This site asks an antibody to handle oily and charged chemistry side by side. The target, a DUF4198 domain-containing protein from Halobacteria (the sequence may be one domain of it), presents strands where aromatic and aliphatic side chains lie among arginines, with glutamates in the neighboring loops. A binder has to cover the nonpolar patches without leaving buried charges unpaired.

Target sequence: MLTTHIKVDRQLVLETDRDDATVGDTVTVRVRDDWNRPVEGATIRTERGEHRTDESGRCRLTFREPGFWTLVAVKPSTDRVAYEPGRLLLRVASGSSSPRVVR

The starting antibody Fv, numbered sequentially along each chain: VH: QVQLQQSGPGLVKPSGTLSLTCAVSGASITSSALWSWVRQSPGRGLEWIGGIFGGGDTFYSPSLKSRVTMSVDQPKNQFSLHLTSVTAADTAVYYCARWDPSGDYWGQGTLVTVSS VL: DIQLTQSPSSLSVSVGDRVTITCRASQAIGLFLAWYQQKPGKAPKLLLYAADILQSGVPSRFSGSGSGTDFTLTISSLQPEDFATYYCQHDSRWTFFGGGTKVEIK

Here is the predicted structure of the unmutated complex.
Amino acid sequence: MLTTHIKVDRQLVLETDRDDATVGDTVTVRVRDDWNRPVEGATIRTERGEHRTDESGRCRLTFREPGFWTLVAVKPSTDRVAYEPGRLLLRVASGSSSPRVVR
Amino acid sequence: QVQLQQSGPGLVKPSGTLSLTCAVSGASITSSALWSWVRQSPGRGLEWIGGIFGGGDTFYSPSLKSRVTMSVDQPKNQFSLHLTSVTAADTAVYYCARWDPSGDYWGQGTLVTVSS
Amino acid sequence: DIQLTQSPSSLSVSVGDRVTITCRASQAIGLFLAWYQQKPGKAPKLLLYAADILQSGVPSRFSGSGSGTDFTLTISSLQPEDFATYYCQHDSRWTFFGGGTKVEIK
Repeated sequence: MLTTHIKVDRQLVLETDRDDATVGDTVTVRVRDDWNRPVEGATIRTERGEHRTDESGRCRLTFREPGFWTLVAVKPSTDRVAYEPGRLLLRVASGSSSPRVVR
Repeated sequence: QVQLQQSGPGLVKPSGTLSLTCAVSGASITSSALWSWVRQSPGRGLEWIGGIFGGGDTFYSPSLKSRVTMSVDQPKNQFSLHLTSVTAADTAVYYCARWDPSGDYWGQGTLVTVSS
Repeated sequence: DIQLTQSPSSLSVSVGDRVTITCRASQAIGLFLAWYQQKPGKAPKLLLYAADILQSGVPSRFSGSGSGTDFTLTISSLQPEDFATYYCQHDSRWTFFGGGTKVEIK
């Protein structure tokens, strides 16, 4: 018990600007912590690559293949903050996802 | 506490339709999870059949997609699997599952035998 | 379709042994490989996702590594409750399972 580092645990949470997407759509992904603060510099991993969040906790992704895409957000811990990874499922359809009400 | 309870017949005739239902308690079927069916047989191991989101959108395994349909019954908080034109190769233990980063939840399993 | 090949298909080991199981994907899948444990008569249980992220409640003796096509599950010191069959799974866009690795008592 010579030194005590008390880290604040922050759970990363991913959000998207839409519930359903189609191939070719641009989706905005926001990473926040469990206190609803944006997380800058988080890495969002997808099967096709990695993306970084900007100062507002956002990045834009485009999906070129259909399926249920797993998104994982990570950020290296600092001396003060331990970041717990977040995960989100995003569905990406091959065609239009929005039903149209017939008049 | 999320729980998944399976129901449906355990015996299906060849060329018939396999039909199973999974009742969900402790969570809403409309949550943003993928409600899945997985089967397991001695010769093929674990095989993902497909999944459905609570809004009705489906994703089916490419190898089974021509024979599979899934549906959600929101009022009953249930989702269902239908597999048509079954053969002996479809004999397996069938599981429903909720795929969720905070935990995985599985039904109890149903052995379905395809036999005359 | 993506094929996942697990090695070995079975292992005979003793309590306290370090166990290593591999999974090879036929195409690059990034980090999107999960590991499951299954005991007879039970549904599979998620151990790790995204190659090396431990699921909540899973003991720290389980760890994972790999990316692209080659992945490893390691049990640092096998416990009696770890005798089971282990499956890898690709878990993004589409999902496929490996053939399993049975870990049994020597």

Every structure here is modeled, and every verdict on binding is a prediction from that model rather than a measurement.

At the start, the heavy chain gathers around target F68 and R91, the light chain covers target R45, E47 and T70, and both reach target R87. Each round makes its substitutions in the incumbent, the best design so far, and is compared with it.

## Round 1: Charge in CDR-L3

What does light-chain R93E/W94Y do? R93 forms salt bridges with target E47 and E65, packs against W69 and sits near the like-charged R48, while W94 only grazes target F68.

The calculation strongly disfavors the pair and yields no reliable pose. Putting a glutamate between two target glutamates is the likely problem, though the substitutions are not separated.

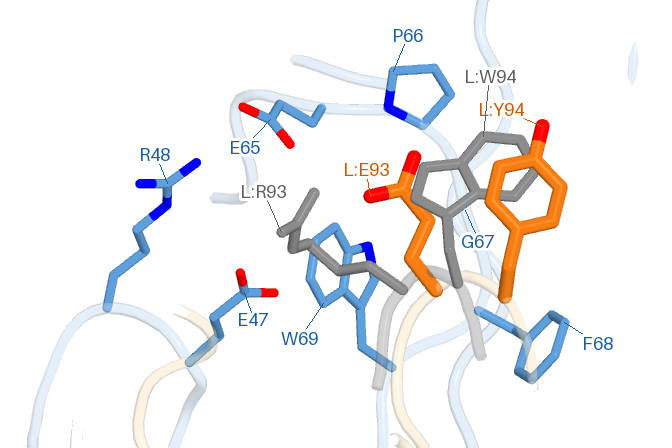
Light-chain R93E/W94Y near target E47, E65 and F68, with old side chains in gray, new ones in orange and target residues in blue. In every panel, a dashed line is a polar contact in that particular model; only those that persist from model to model count as bonds in the text.

## Round 2: Two hydroxyls

How does light-chain F32Y/I53S fare? F32 lies against target R45, T46, E47, T70 and V72, and I53 rests on target P85.

It is heavily disfavored, and the model cannot place the antibody with confidence. Tyrosine's hydroxyl may crowd a snug site, or serine may leave the proline uncovered.

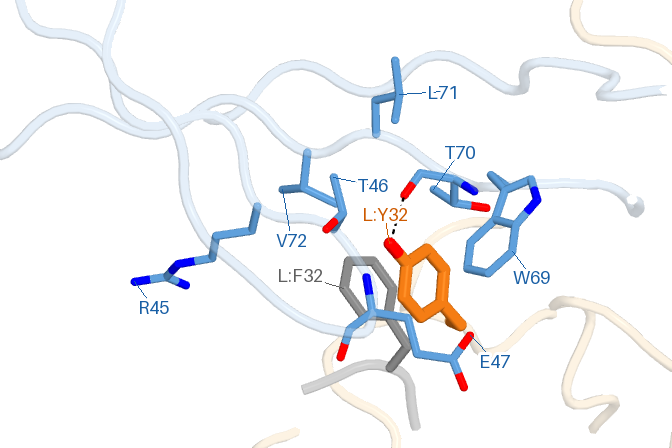
Light-chain F32Y beside target R45, E47, T70 and V72.

## Round 3: Proline in CDR-H3

What follows from heavy-chain P101N? The proline packs against target R87.

The calculation favors it, making this the incumbent. Asparagine still packs against R87, so the contacts do not explain the gain. A freer backbone and a polar amide may suit this spot.

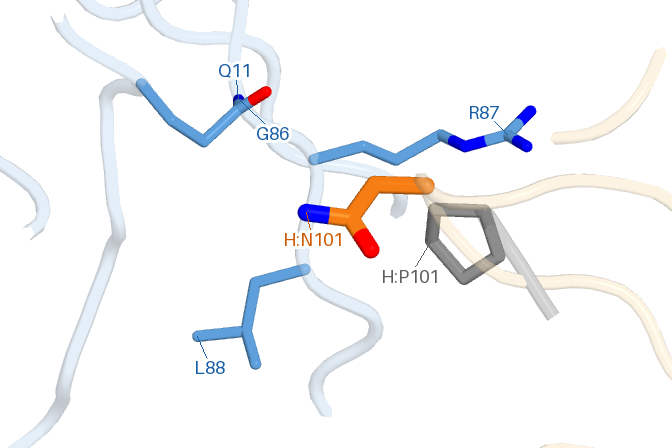
Heavy-chain P101N near target R87 and L88.

## Round 4: A framework tyrosine

Can leucine stand in for tyrosine in light-chain Y49L? This framework residue packs against target R87.

The change is sharply disfavored, with no dependable pose. A flat aromatic ring can lie against an arginine in a way that branched leucine probably cannot.

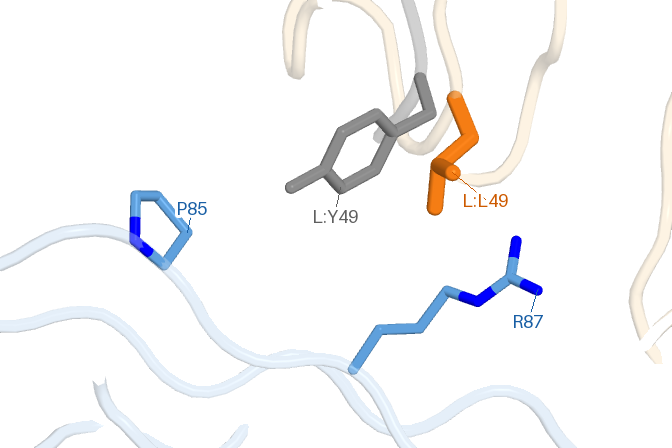
Light-chain Y49L beside target P85 and R87.

## Round 5: Tyrosine and glycine

What happens when heavy-chain F53Y accompanies light-chain R93G? F53 packs against target F68, L89 and R91, and R93 pairs with target E47 and E65.

The calculation comes down hard against the combination and finds no convincing pose. Glycine cannot make those salt bridges and may loosen the loop, but the tyrosine could contribute too.

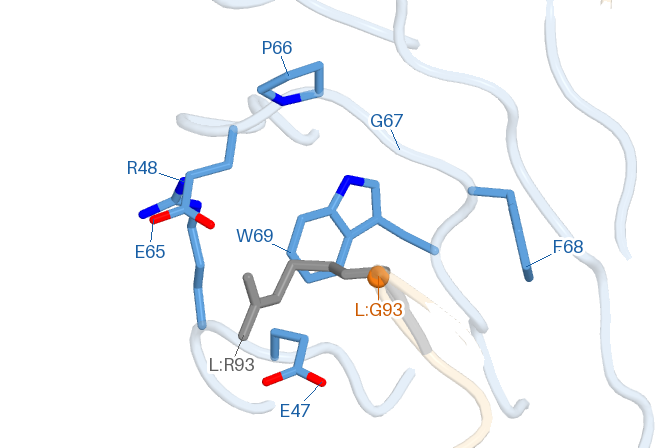
Light-chain R93G near target E47, E65 and W69.

## Round 6: An aspartate in CDR-L3

What is the effect of light-chain D91L? D91 hydrogen-bonds to target T70 through its own backbone.

Leucine is strongly disfavored, and the pose becomes uncertain. It could in principle make the same backbone bond, so the contact does not explain this. Perhaps aspartate helps shape the loop, or leucine lacks room.

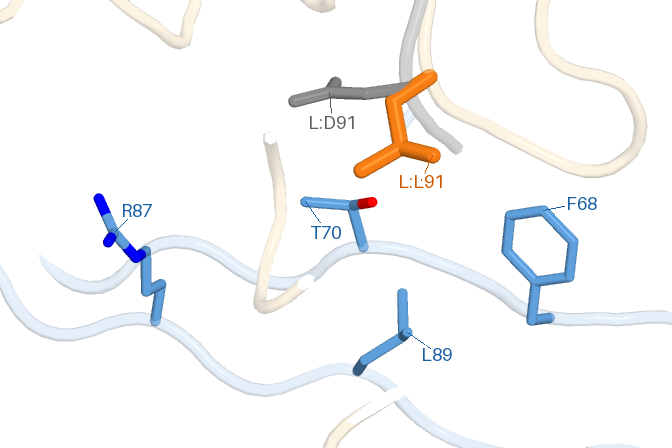
Light-chain D91L near target F68, T70 and R87.

## Round 7: Adding and removing a ring

How do heavy-chain G55F and light-chain F32L work together? G55 just brushes target R91, while F32 spans target R45, T46, E47, T70 and V72.

The calculation is about indifferent, so the incumbent stays. F55 finds no lasting contact, and L32 keeps T46, E47 and T70 but gives up R45 and V72. Light-chain T95 leaves target F68, while light-chain G30 gains a backbone hydrogen bond with target E47 and D52 a salt bridge with target R45. Gains and losses may cancel, and position 32 apparently need not be aromatic.

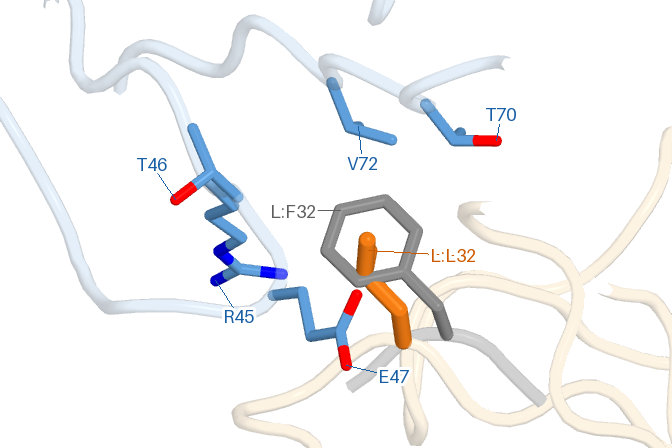
Light-chain F32L beside target T46, E47 and T70.

## Round 8: Phenylalanine out and in

What comes of heavy-chain F59T with light-chain I29F? F59 covers target G67, F68 and R91, and I29 only skims target E47.

This pair is disfavored. T59 retains only F68, heavy-chain W48 loses its contact with that residue, and F29 still hardly reaches E47. Thinner packing around target F68 is the probable cost, although neither substitution is tested alone.

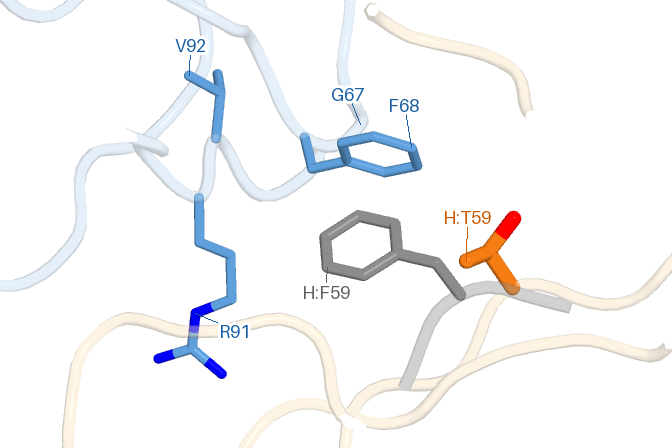
Heavy-chain F59T near target G67, F68 and R91.

## Round 9: Tryptophan in CDR-H3

How does the interface respond to heavy-chain D100W? The backbone of D100 hydrogen-bonds to target R87.

The calculation disfavors it by a wide margin. W100 packs against R87, and its backbone now bonds to target T70. Heavy-chain N101 moves from R87 to target F68 and T70, heavy-chain D104 pairs with R87, and light-chain T95 loses F68. The bulky ring seems to force a poorer arrangement despite the new contacts.

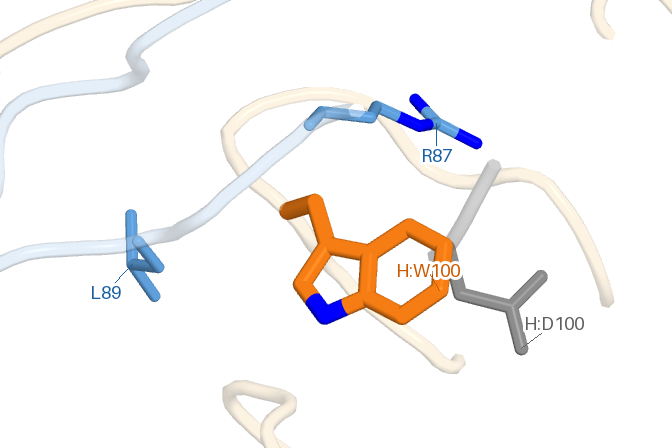
Heavy-chain D100W near target R87 and L89, with the old binder laid onto the new pose.

## Round 10: Two tryptophans

What about heavy-chain F53W with light-chain S92W? F53 meets target F68, L89 and R91, and S92 hydrogen-bonds to the backbone of target T70.

Together they are disfavored. W53 keeps the same partners, while W92 trades the hydrogen bond for packing on target E65 and W69. Light-chain F32 slips off target R45 and T70, and heavy-chain W48 off F68. New polar contacts from light-chain D52 and Q55 apparently do not compensate, and either tryptophan could be responsible.

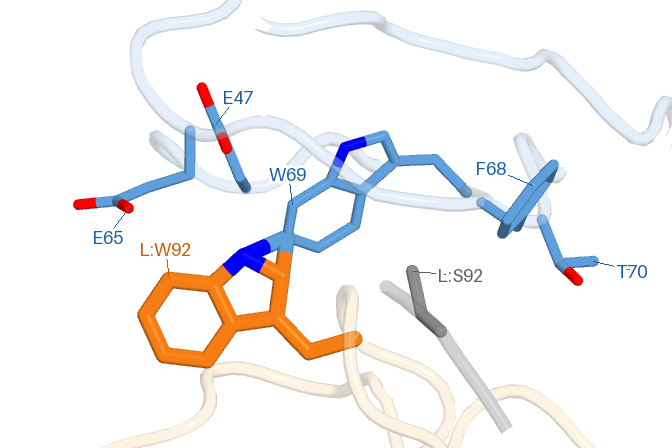
Light-chain S92W near target E65, W69 and T70.

## Round 11: An acid facing arginine

How does light-chain Y49D compare? The tyrosine rests against target R87.

Aspartate is heavily disfavored by the calculation. It both packs against R87 and forms a salt bridge with it, while heavy-chain D100 loses its backbone bond to that arginine. With the leucine result, this suggests that the broad ring matters more than charge pairing.

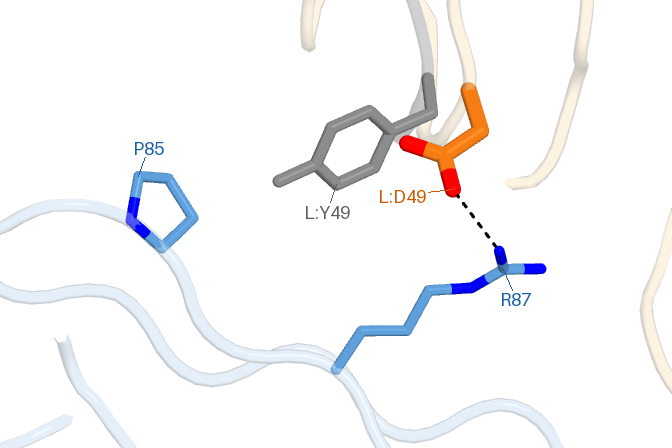
Light-chain Y49D beside target P85 and R87.

## Round 12: An amide in CDR-L3

What does light-chain S92N/W94Y bring? S92 bonds to the target T70 backbone, and W94 lightly touches target F68.

The calculation has no real preference, and the incumbent remains. N92 preserves the T70 bond, adds one to target E47 and packs against E47 and W69. Y94 has no stable contact, and the heavy-chain D100 bond to target R87 and light-chain T95 packing on F68 disappear. Tolerance of W94Y here points to R93E as the trouble in round 1.

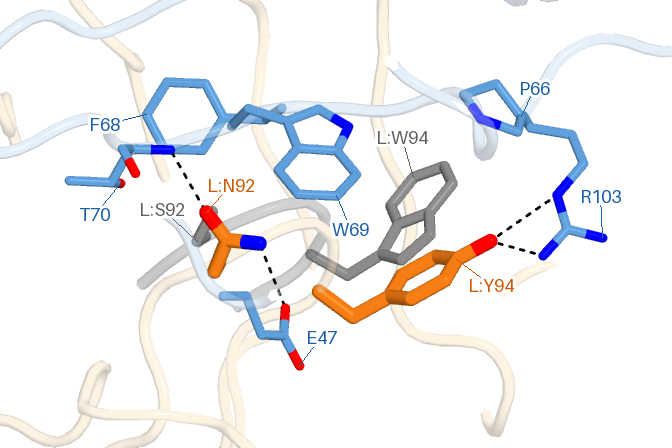
Light-chain S92N/W94Y near target E47, F68, W69 and T70.

## Round 13: A ring for arginine

Can phenylalanine take over in light-chain R93F? Besides pairing with target E47 and E65, R93 packs against W69 and shares a backbone hydrogen bond with F68.

On its own, this substitution is strongly disfavored and leaves no trustworthy pose. Glutamate, glycine and phenylalanine all lack the positive charge, which is probably what this acidic spot needs.

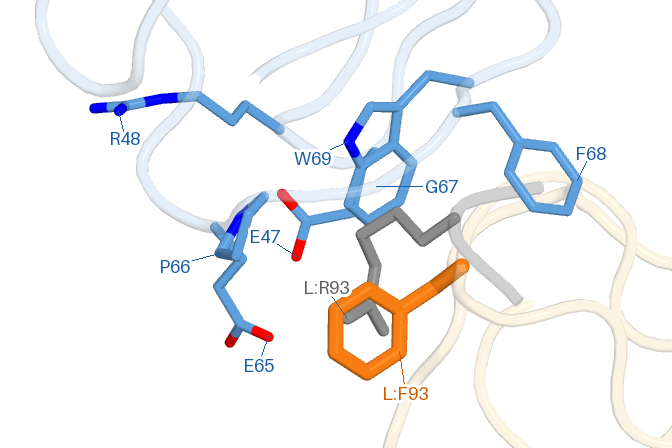
Light-chain R93F near target E47, E65 and W69.

## Round 14: Two basic residues

Where does light-chain Y49R/T95K lead? Y49 lies against target R87, and T95 against target F68.

The pair is sharply disfavored, and the model settles on no clear pose. R49 would lose the ring and face a like charge, though lysine beside F68 may also hurt.

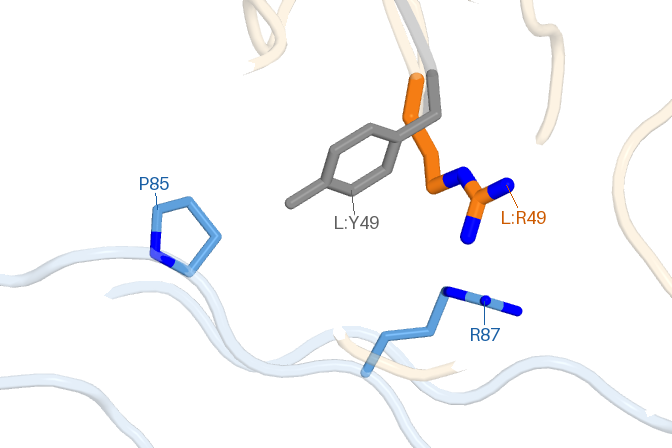
Light-chain Y49R beside target P85 and R87.

## Round 15: Asparagine and methionine

How do heavy-chain S102N and light-chain F32M fare? S102 has no persistent target contact, whereas F32 touches target R45, T46, E47, T70 and V72.

The calculation favors them, and both enter the incumbent. M32 keeps all of phenylalanine's partners, and N102 stays clear of the target. Light-chain A28 gains a backbone hydrogen bond to target R48, and D52 a salt bridge with target R45. Flexible methionine may let the light chain settle better, but S102N could also help indirectly.

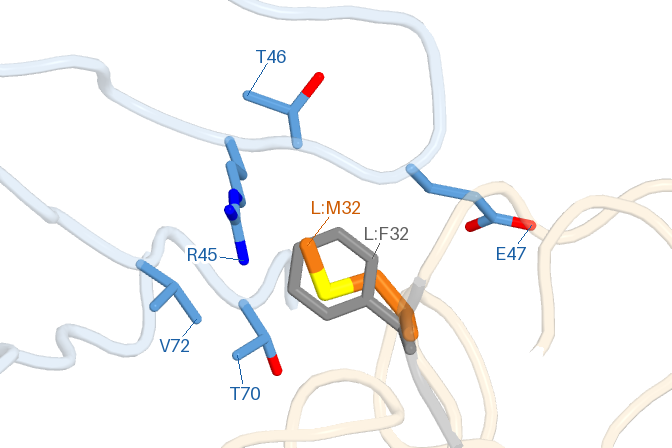
Light-chain F32M beside target R45, E47, T70 and V72.

## Round 16: Tyrosine and lysine

What results from heavy-chain G56Y with light-chain L31K? G56 makes no regular target contact, and L31 packs against target R45.

The combination is favored and becomes the incumbent. Y56 only grazes target P99, K31 packs against R45 despite their like charges, and heavy-chain D100 loses its bond to target R87. These contacts do not explain the improvement or say which substitution supplies it.

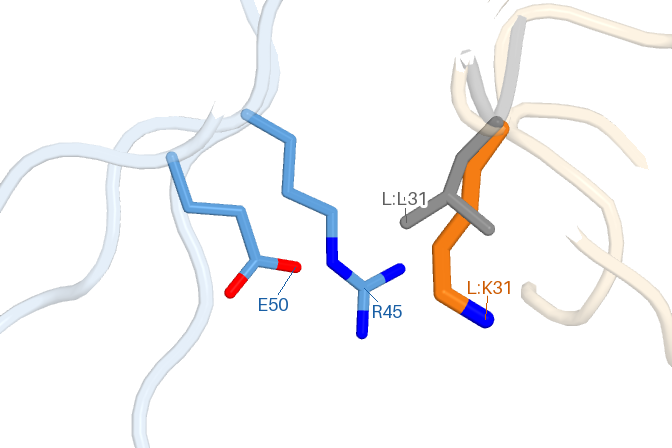
Light-chain L31K near target R45 and E50.

## Round 17: Lysine in CDR-H1

What changes with heavy-chain S32K and light-chain W94Y? S32 just reaches target L89, and W94 brushes target F68.

The calculation neither favors nor disfavors the pair appreciably, so the incumbent stands. K32 packs against target D19 and forms a salt bridge with it, while Y94 makes no lasting contact. A salt bridge at the rim may gain little against competition from water.

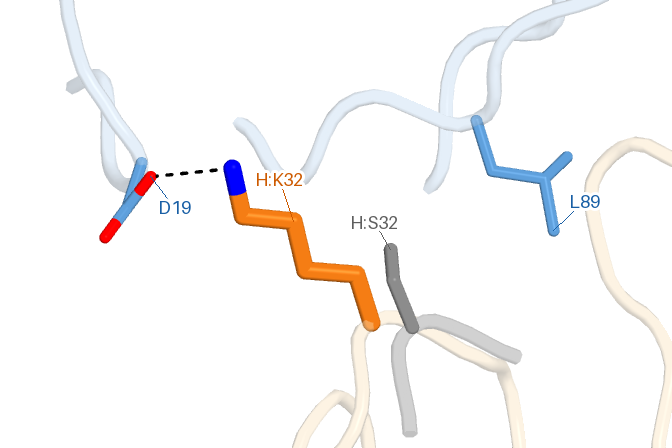
Heavy-chain S32K near target D19 and L89.

## The resulting design

The best design carries heavy-chain G56Y/P101N/S102N and light-chain L31K/F32M. The calculation strongly favors it over the start, and its predicted interface is confident.

Final sequences: VH: QVQLQQSGPGLVKPSGTLSLTCAVSGASITSSALWSWVRQSPGRGLEWIGGIFGGYDTFYSPSLKSRVTMSVDQPKNQFSLHLTSVTAADTAVYYCARWDNNGDYWGQGTLVTVSS VL: DIQLTQSPSSLSVSVGDRVTITCRASQAIGKMLAWYQQKPGKAPKLLLYAADILQSGVPSRFSGSGSGTDFTLTISSLQPEDFATYYCQHDSRWTFFGGGTKVEIK

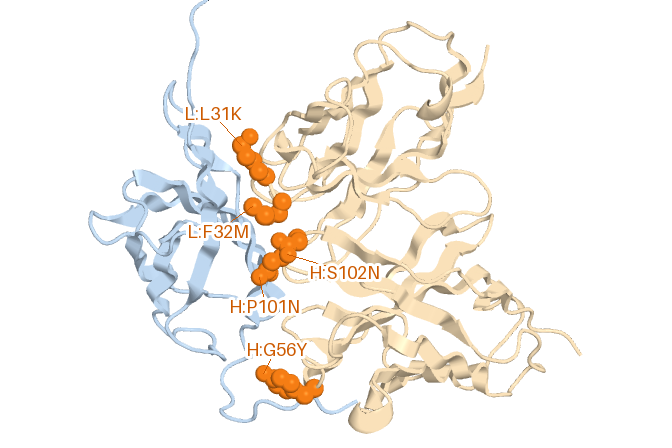
The whole final complex, with the target in pale blue, the binder in pale orange and side chains that differ from the start as orange spheres.

## What this target wants

On the light chain, the predictions favor R93 facing the acidic patch at target E47 and E65, and aromatic Y49 against target R87. They favor keeping light-chain D91, and a small hydrogen-bonding residue at 92, serine or asparagine, beside the target T70 backbone. Light-chain 32 appears to suit a nonpolar side chain reaching from target R45 to V72, with methionine in the best design.

On the heavy chain, the favored design keeps L34, F53 and F59 over the patch formed by target F68, L89 and R91, with D57 pairing with R91. Asparagine is preferred to proline at heavy-chain 101, and in the final model it hydrogen-bonds to target R87 and the L89 backbone.

The predictions argue against removing the charge at light-chain 93 or the ring at light-chain 49, and against bulky replacements for light-chain D91 or heavy-chain D100. Shrinking heavy-chain F59 also looks risky. An added salt bridge is not enough by itself to improve predicted binding, especially when it displaces a well-fitted side chain.